# Redesigning a nanobody against a bacterial Peptidase A2 domain-containing protein

The target is a Peptidase A2 domain-containing protein from Bacteria.

Target sequence: MKISVPFKKLGPDDIQRPWLPVTIINPHAGKKIKILGLIDTGADECALPSYYASILGHSLKSGFKKVINTGNGRTIAYSHTVKIIVGNFVIQKTLIDFMPKLSVPLLGMKSFLANFVLTIDYRRQILTLRK

Starting binder, a nanobody, numbered sequentially along the chain: QVQLQESGGGLVQAGGSLRLSCAASGTTFSGKVNGWYRQAPGKEREFVAAITIPRINLYADSVKGRFTISRDNAKNTVYLQMNSLKPEDTAVYYCAVKVPPPGSFLGDDYWGQGTQVTVSS

Structure prediction before any mutation:
Amino acid sequence: MKISVPFKKLGPDDIQRPWLPVTIINPHAGKKIKILGLIDTGADECALPSYYASILGHSLKSGFKKVINTGNGRTIAYSHTVKIIVGNFVIQKTLIDFMPKLSVPLLGMKSFLANFVLTIDYRRQILTLRK
Amino acid sequence: QVQLQESGGGLVQAGGSLRLSCAASGTTFSGKVNGWYRQAPGKEREFVAAITIPRINLYADSVKGRFTISRDNAKNTVYLQMNSLKPEDTAVYYCAVKVPPPGSFLGDDYWGQGTQVTVSS
Repeated sequence: MKISVPFKKLGPDDIQRPWLPVTIINPHAGKKIKILGLIDTGADECALPSYYASILGHSLKSGFKKVINTGNGRTIAYSHTVKIIVGNFVIQKTLIDFMPKLSVPLLGMKSFLANFVLTIDYRRQILTLRK
Repeated sequence: QVQLQESGGGLVQAGGSLRLSCAASGTTFSGKVNGWYRQAPGKEREFVAAITIPRINLYADSVKGRFTISRDNAKNTVYLQMNSLKPEDTAVYYCAVKVPPPGSFLGDDYWGQGTQVTVSS
């Protein structure tokens, strides 16, 4: 399986970034949402802004609460189990973080990127995932 | 000095419509997460709708198909169009913006004072 997508610029004052379309599913409620996630090799886990929890039918604060150390200090996350679909590849039953202060979806290492060979070609502005 | 001012609340009969507005000063809505939340008496504040990064409109299941969030960048104003109102939509509605420091995706939420929406049977 191979997925290649061009970088995207999400506004006239933004830069081209490696955004990837994925589907997030709450396996218990069956609710799902398609998102654009930013590829972030510096993140241990995938993380979503916390309002995605309500969309997916998760009770935010019933997840596993943890404190995440960031470059700007500490912040709170609530972990919940999801399924992640990218192209025809499915990641079953993985934990991701829902974060009240986060403004963009992030696709991190343990719950997502570690499943793939990732290529970021900045000259061509293309991201590629291979199994 | 970020300030949000909501307007457009009021009393409306079930099946009716209202349009809420939220004007901002001290920040811009463009390029940021903009949201509407509501709180009924005795309940926790709940998510209603958001304009996200990257620019996908999200809605709570209870309002999907009836409510529409939109933004006018020139007026620095976010709207919530509420159609087919039901008594269970009765709540104080709050607008919010998430304002991260430059170079960060982590930001504080700033809230308006709220506007009352009351839907009578």

Every structure and every verdict on binding below was computed; none was measured.

## Ile53→Trp/Phe105→Arg/Leu106→Glu/Asp108→Arg

This step changed one CDR2 residue, Ile53, and three in CDR3. With all four swaps, the binder was predicted to hold the target far more loosely than the incumbent, the best design so far, so the starting binder stayed. In it, Ile53 packed on target Val104, Phe105 on Leu38, Val104 and Leu106, and Leu106 on Thr70, Thr75, Lys101 and Leu102, while Asp108 formed a salt bridge with Lys101. The variant gave no reliable pose, so its new contacts can't be read. One likely problem is charge: Arg108 would set a positive group against the target's positive Lys101.

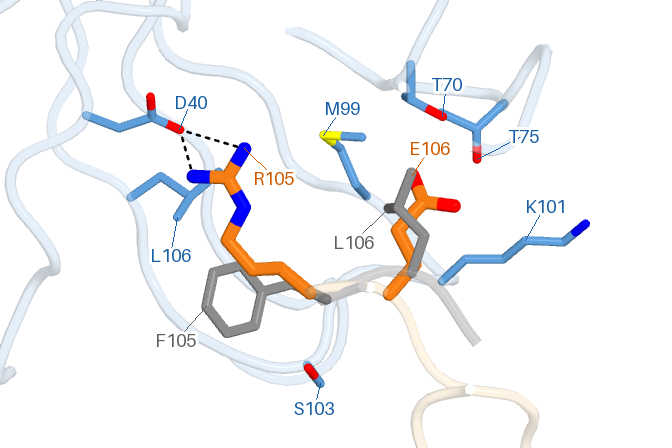
Binder swaps Phe105→Arg and Leu106→Glu near target residues Thr70, Thr75, Met99 and Lys101, with the old side chains in gray, the new ones in orange and the target's residues in blue. Dashes in these pictures mark polar contacts in a single prediction; some don't hold up in repeat predictions, and the text doesn't count them.

## Thr52→Ser/Arg55→Lys/Leu58→Tyr/Gly107→Arg

Three of these swaps fell in CDR2 and one, Gly107→Arg, in CDR3. What they did to binding, by prediction, was reduce it greatly, and the incumbent stayed. There, Thr52 packed on target Tyr51, and Leu58 on Tyr51, Tyr52 and Ile55; Arg55 only grazed Leu10, and Gly107 paired backbone to backbone with Lys101. Again the model settled on no dependable pose. Serine for threonine and lysine for arginine are mild changes, so the bulkier Tyr58 and Arg107 are the likelier culprits, though nothing here separates them.

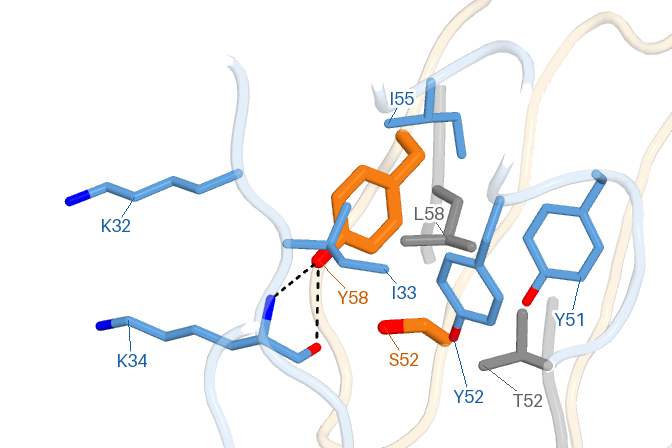
Binder swaps Leu58→Tyr and Thr52→Ser near target residues Tyr51, Tyr52 and Ile55.

## Leu58→Tyr/Asp108→Phe

Tyr58 returned here, paired with a CDR3 swap, Asp108→Phe. Once both were introduced, the binder became a much weaker one in the predictions, and the incumbent was kept. The old Leu58 packed on target Tyr51, Tyr52 and Ile55, and the old Asp108 bridged to Lys101. No trustworthy pose shows what replaced them. Phenylalanine has no charge to offer Lys101, which probably hurt, but Tyr58 may share the blame.

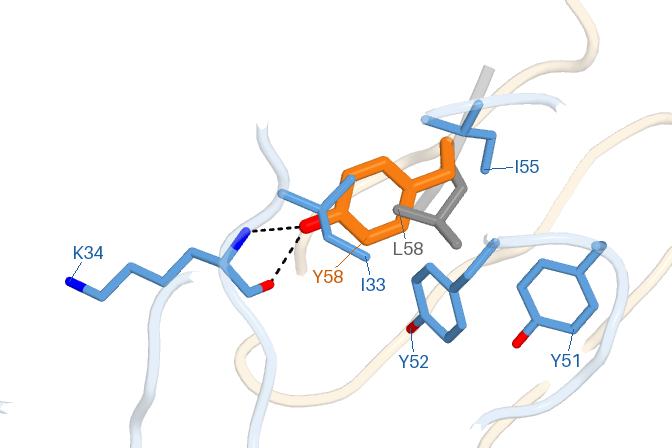
Binder swap Leu58→Tyr near target residues Tyr51, Tyr52 and Ile55.

## Lys98→Leu/Pro100→Leu

Both swaps put leucine into CDR3. The predicted call was better, and the pair became the new incumbent. Lys98 had packed on target Lys101, Leu102 and Ser103 and made a hydrogen bond to the backbone of Pro100. Leu98 gave up that bond but still packed on Lys101 and Ser103. Pro100 had no steady contact; Leu100 packed on Ser103. Nearby, the binder's Asp109 gained a salt bridge with Lys101. Removing a positive charge from beside Lys101 plausibly helped, but the two swaps were never tested apart.

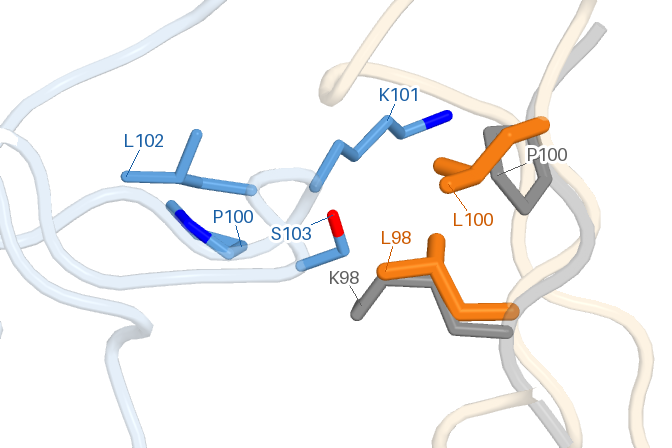
Binder swaps Lys98→Leu and Pro100→Leu near target residues Pro100, Lys101, Leu102 and Ser103.

## Pro54→Glu/Ile56→Glu/Phe105→Tyr/Asp109→Tyr

Two swaps in CDR2 were joined by two in CDR3. Adding them was predicted to make binding tighter, and all four were carried forward. Pro54 had packed on target Leu10; Glu54 reached Leu36 as well. Position 56 touched nothing steadily before or after. Tyr105 kept its predecessor's packing on Leu38 and Val104 and its backbone hydrogen bonds with Ser103, and added one to Arg17. Tyr109 lost Asp109's salt bridge with Lys101 and merely brushed Tyr51 and Pro100, though Asp108 still bridged to that lysine. Tyrosine keeps the ring of phenylalanine and adds a polar hydroxyl, which may have helped at 105, but the gain belongs to the group.

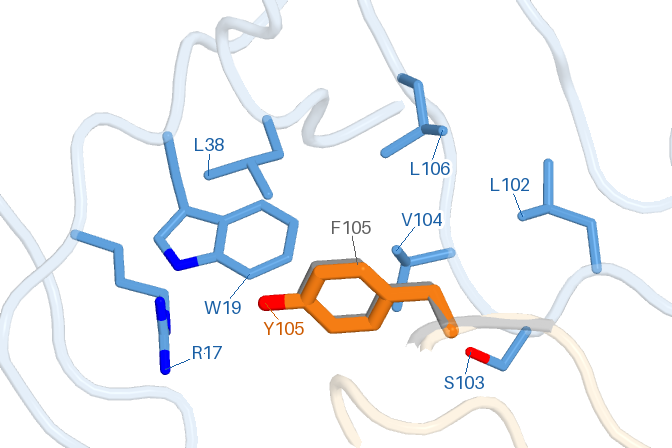
Binder swap Phe105→Tyr near target residues Arg17, Leu38, Ser103 and Val104.

## Ile53→Gln/Leu98→Val

This step trimmed Leu98 in CDR3 and made position 53 in CDR2 polar. The modelled binder held the target far more loosely than the incumbent, which stayed. Ile53 had packed on target Ser103 and Val104; Gln53 kept only Val104. Leu98 had packed on Lys101 and Ser103, whereas Val98 just skimmed Ser103. Valine is shorter than leucine, which would fit that loss of reach. Tyr105's hydrogen bond to Arg17 vanished too.

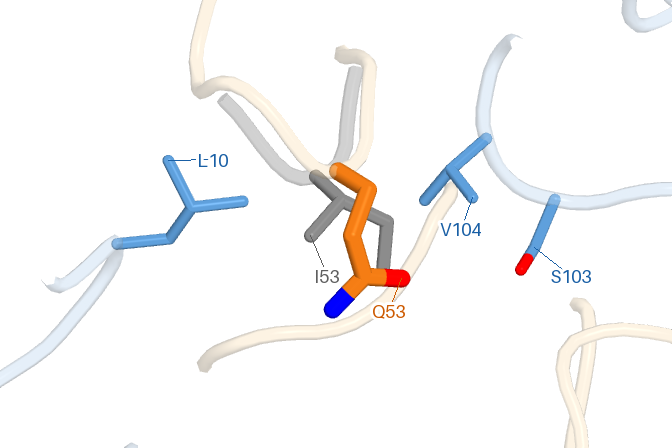
Binder swap Ile53→Gln near target residues Leu10, Ser103 and Val104.

## Gly31→Asn

Gly31 sits in CDR1. What asparagine did to predicted binding there was essentially nothing, and the incumbent stayed. Neither residue made a steady contact with the target, so the flat result is unsurprising.

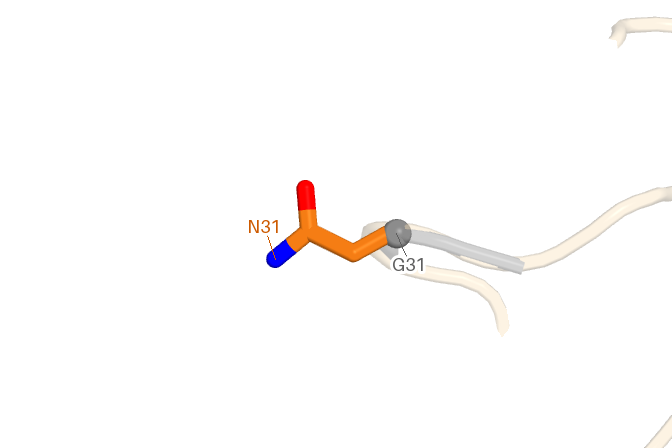
Binder swap Gly31→Asn, with no target residue close enough to be drawn.

## Phe29→Val

Phe29 is also in CDR1. Once valine was introduced, the binder became a tighter one by prediction, and this design took over as incumbent. Neither side chain touched the target steadily. The changes appeared in CDR2: Glu54 gained a hydrogen bond to target Tyr52 and packing on Pro105, and Arg55's side chain gained a hydrogen bond to the backbone of Lys34. In exchange, Ile53 lost Ser103, Glu54 lost Leu10, and Tyr105 lost its bond to Arg17. The effect must be indirect, and the contacts don't show how a smaller residue at 29 produced it.

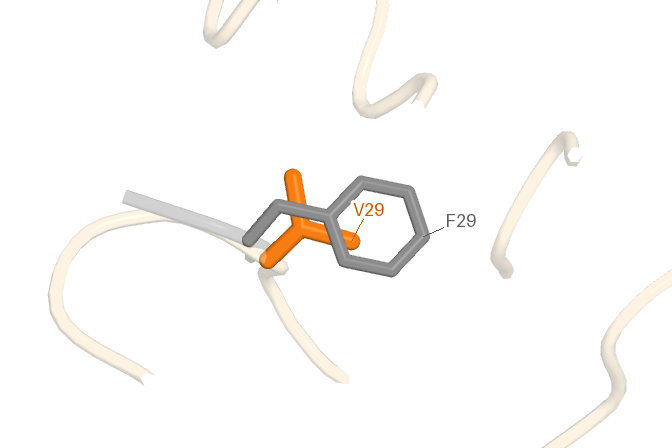
Binder swap Phe29→Val, with no target residue close enough to be drawn.

## Arg55→Glu/Leu98→Asn/Ser104→Leu/Leu106→His

One CDR2 swap came with three in CDR3. The predicted call was far worse, and the incumbent stayed. Its Arg55 packed on target Ile33 and Tyr52 and bonded to Lys34's backbone; Leu98 packed on Lys101 and Ser103, and Leu106 on Lys101 and Leu102. Ser104 had no steady contact. The variant's pose was too uncertain to read. Putting polar side chains where two leucines had packed is a plausible cause, but not an isolated one.

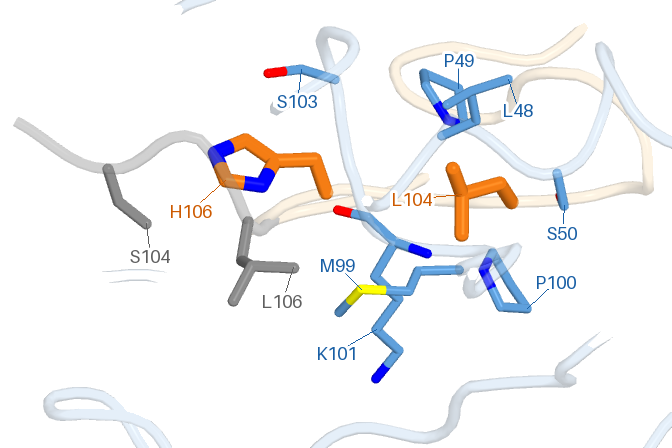
Binder swaps Leu106→His and Ser104→Leu, with the variant laid onto the earlier design's pose, near target residues Met99, Pro100, Lys101 and Ser103.

## Leu58→Tyr

Here the CDR2 swap stood alone. Adding it was predicted to make binding weaker, and the incumbent was retained. Leu58 had packed on target Tyr51 and Tyr52; Tyr58 packed on Ile33, Tyr52 and Ile55 instead. Glu54 meanwhile lost its hydrogen bond to Tyr52 and its packing on Leu36 and Pro105, although Tyr105 regained its bond to Arg17. The larger tyrosine probably disturbed its CDR2 neighbors, costing more than its own contacts returned.

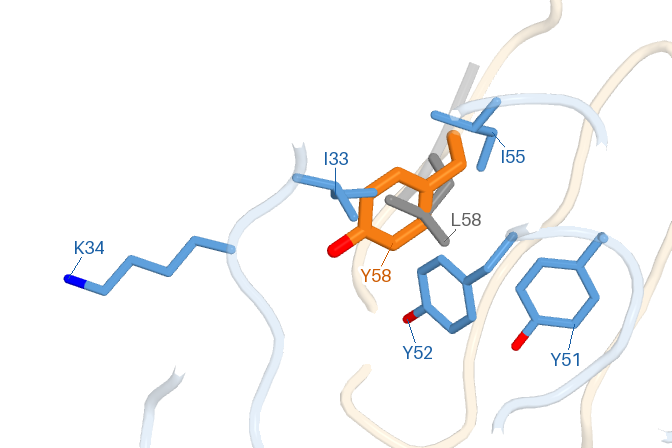
Binder swap Leu58→Tyr near target residues Ile33, Tyr51, Tyr52 and Ile55.

## Ser104→Gln

Ser104 lies in CDR3. With glutamine there, the binder was predicted to hold the target just as the incumbent did, so nothing was carried forward. Ser104 had no steady contact, and Gln104 only brushed target Asn72. Leu106 picked up packing on Met99, without a predicted benefit. The longer side chain seems to have been tolerated rather than used.

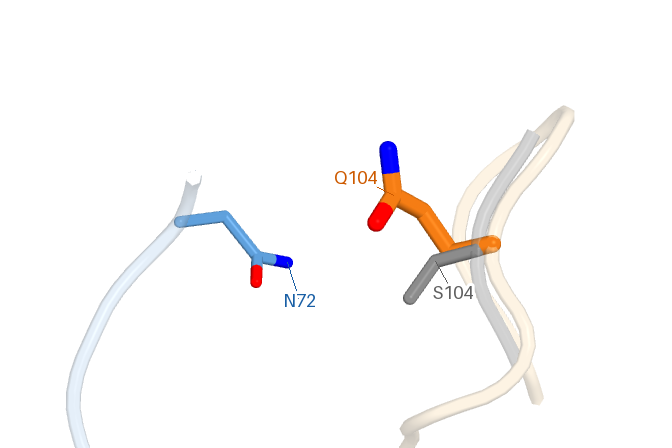
Binder swap Ser104→Gln near target residue Asn72.

## Tyr105→Leu/Tyr109→Phe

Both swaps were in CDR3. Their predicted effect on binding was to reduce it, and the incumbent stayed. Leu105 kept the backbone hydrogen bonds with target Ser103 and the packing on Val104, but lost Leu38. Phe109 still grazed Pro100, no longer Tyr51. In CDR2, Glu54 lost its bond to Tyr52, and Arg55 its bond to Lys34's backbone. Leucine lacks an aromatic ring, which may explain the lost packing at 105, but the swaps were tested only together.

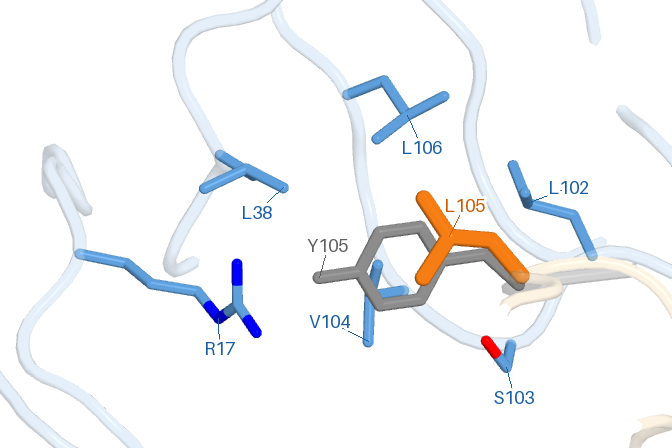
Binder swap Tyr105→Leu near target residues Leu38, Ser103 and Val104.

## Leu58→Met/Tyr105→Asp/Leu106→Trp/Tyr109→Leu

Methionine entered CDR2 alongside three CDR3 swaps. Once they were introduced, the binder became far weaker in the predictions, and the incumbent stayed. The model gave no pose firm enough to interpret. In the incumbent, Tyr105 packed on target Leu38 and Val104, so a charged aspartate there, beside hydrophobic residues, is a reasonable suspect. Met58, Trp106 and Leu109 can't be judged individually.

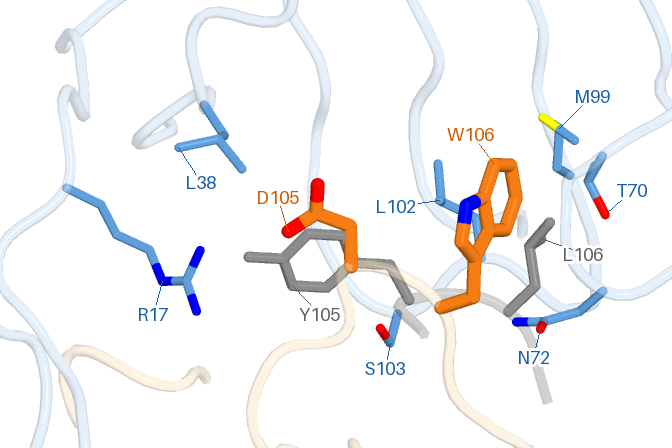
Binder swaps Tyr105→Asp and Leu106→Trp near target residues Leu38, Met99, Leu102 and Ser103.

## Arg55→Phe/Leu98→Pro/Asp108→Thr/Tyr109→Ala

One swap fell in CDR2 and three in CDR3. The predicted call was far worse, leaving the incumbent in place. The binder shifted on the target. Phe55 packed on Lys34, Ile35 and Leu36 but lost Arg55's hydrogen bond to Lys34's backbone; Pro98 scarcely met Ser103; Thr108 replaced the Lys101 salt bridge with a backbone hydrogen bond to Ser103; and Ala109 touched nothing steadily. New polar contacts elsewhere, including a salt bridge from binder Lys32 to target Asp13, didn't compensate. Losing Asp108's charge probably contributed.

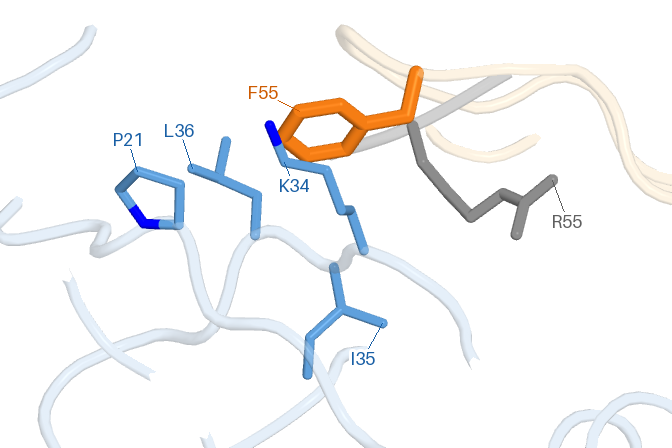
Binder swap Arg55→Phe, with the old binder laid onto the new pose, near target residues Lys34, Ile35 and Leu36.

## Glu54→Leu/Leu98→Ser/Tyr105→Lys/Leu106→Ile

This step again mixed one CDR2 swap with three in CDR3. Adding them was predicted to make binding weaker, and the incumbent stayed. The pose differed from before. Leu54 packed on target Ile35 and Leu36 but could not replace Glu54's hydrogen bond to Tyr52. Ser98, Lys105 and Ile106 made only glancing contacts, where their predecessors had packed firmly. Trading packed side chains for polar ones at 98 and 105 likely hurt, but the shares are unknown.

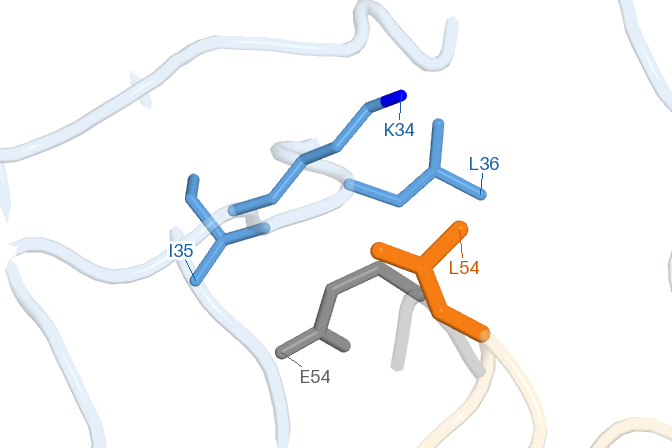
Binder swap Glu54→Leu, with the old binder laid onto the new pose, near target residues Lys34, Ile35 and Leu36.

## Leu106→Phe

This was a single CDR3 swap. The phenylalanine variant was predicted to bind the target just like the incumbent, which therefore stayed. Leu106 packed on target Lys101 and Leu102; Phe106 kept Leu102 and exchanged Lys101 for Thr75 and Met99. Both side chains are hydrophobic, so one set of packing contacts may simply have stood in for the other.

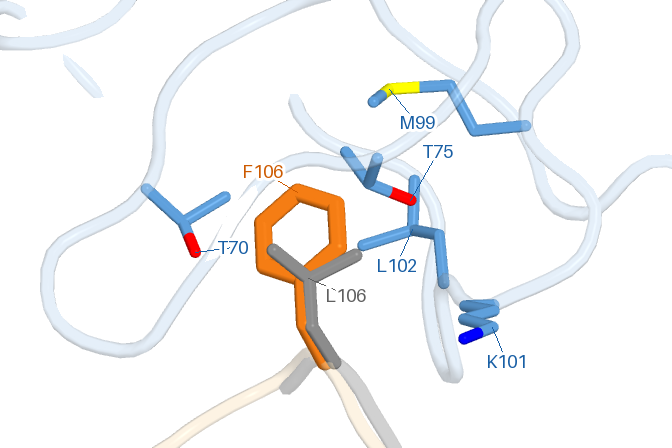
Binder swap Leu106→Phe near target residues Thr75, Met99, Lys101 and Leu102.

## The best design

The best design overall was the one carrying Phe29→Val, Pro54→Glu, Ile56→Glu, Lys98→Leu, Pro100→Leu, Phe105→Tyr and Asp109→Tyr. It was predicted to bind far better than the starting nanobody, through a confidently modelled interface.

Final binder sequence: QVQLQESGGGLVQAGGSLRLSCAASGTTVSGKVNGWYRQAPGKEREFVAAITIERENLYADSVKGRFTISRDNAKNTVYLQMNSLKPEDTAVYYCAVLVLPPGSYLGDYYWGQGTQVTVSS

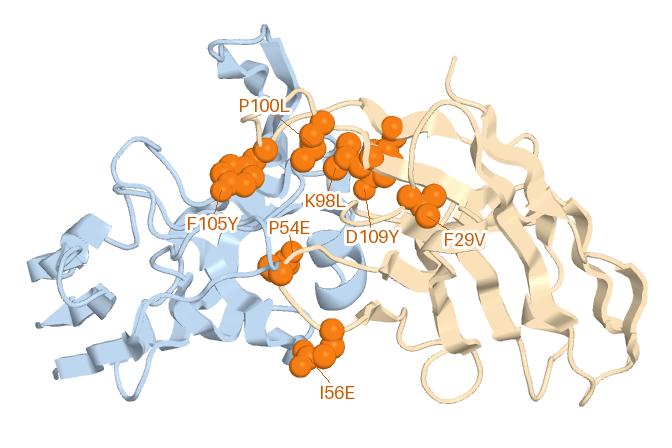
The whole final complex, with the target in pale blue, the binder in pale orange and the side chains that differ from the start as orange spheres.

## What this target wants from a binder

The predictions favor a CDR3 that packs along target residues 101 to 104. Position 98 suits leucine: valine, asparagine, proline and serine all appeared in weaker designs, though always with other swaps. Position 105 favors an aromatic ring over Leu38 and Val104; arginine, aspartate, lysine and leucine all came in losing groups. Position 106 accepts leucine or phenylalanine equally. Asp108 is best kept to pair with Lys101, since every group that replaced it lost.

In CDR2, leucine at 58 is favored over tyrosine, the clearest lesson here because that swap was tested alone. Glu54 and Arg55 appear useful for their hydrogen bonds to Tyr52 and to Lys34's backbone, and Ile53 for packing on Val104, but evidence for these three comes only from grouped swaps.

Away from the contacts, valine at 29 helped for reasons the model doesn't reveal, while Gly31→Asn and Ser104→Gln changed nothing. The main things to avoid are positive charge facing Lys101, charged side chains at 105, and extra bulk at 58.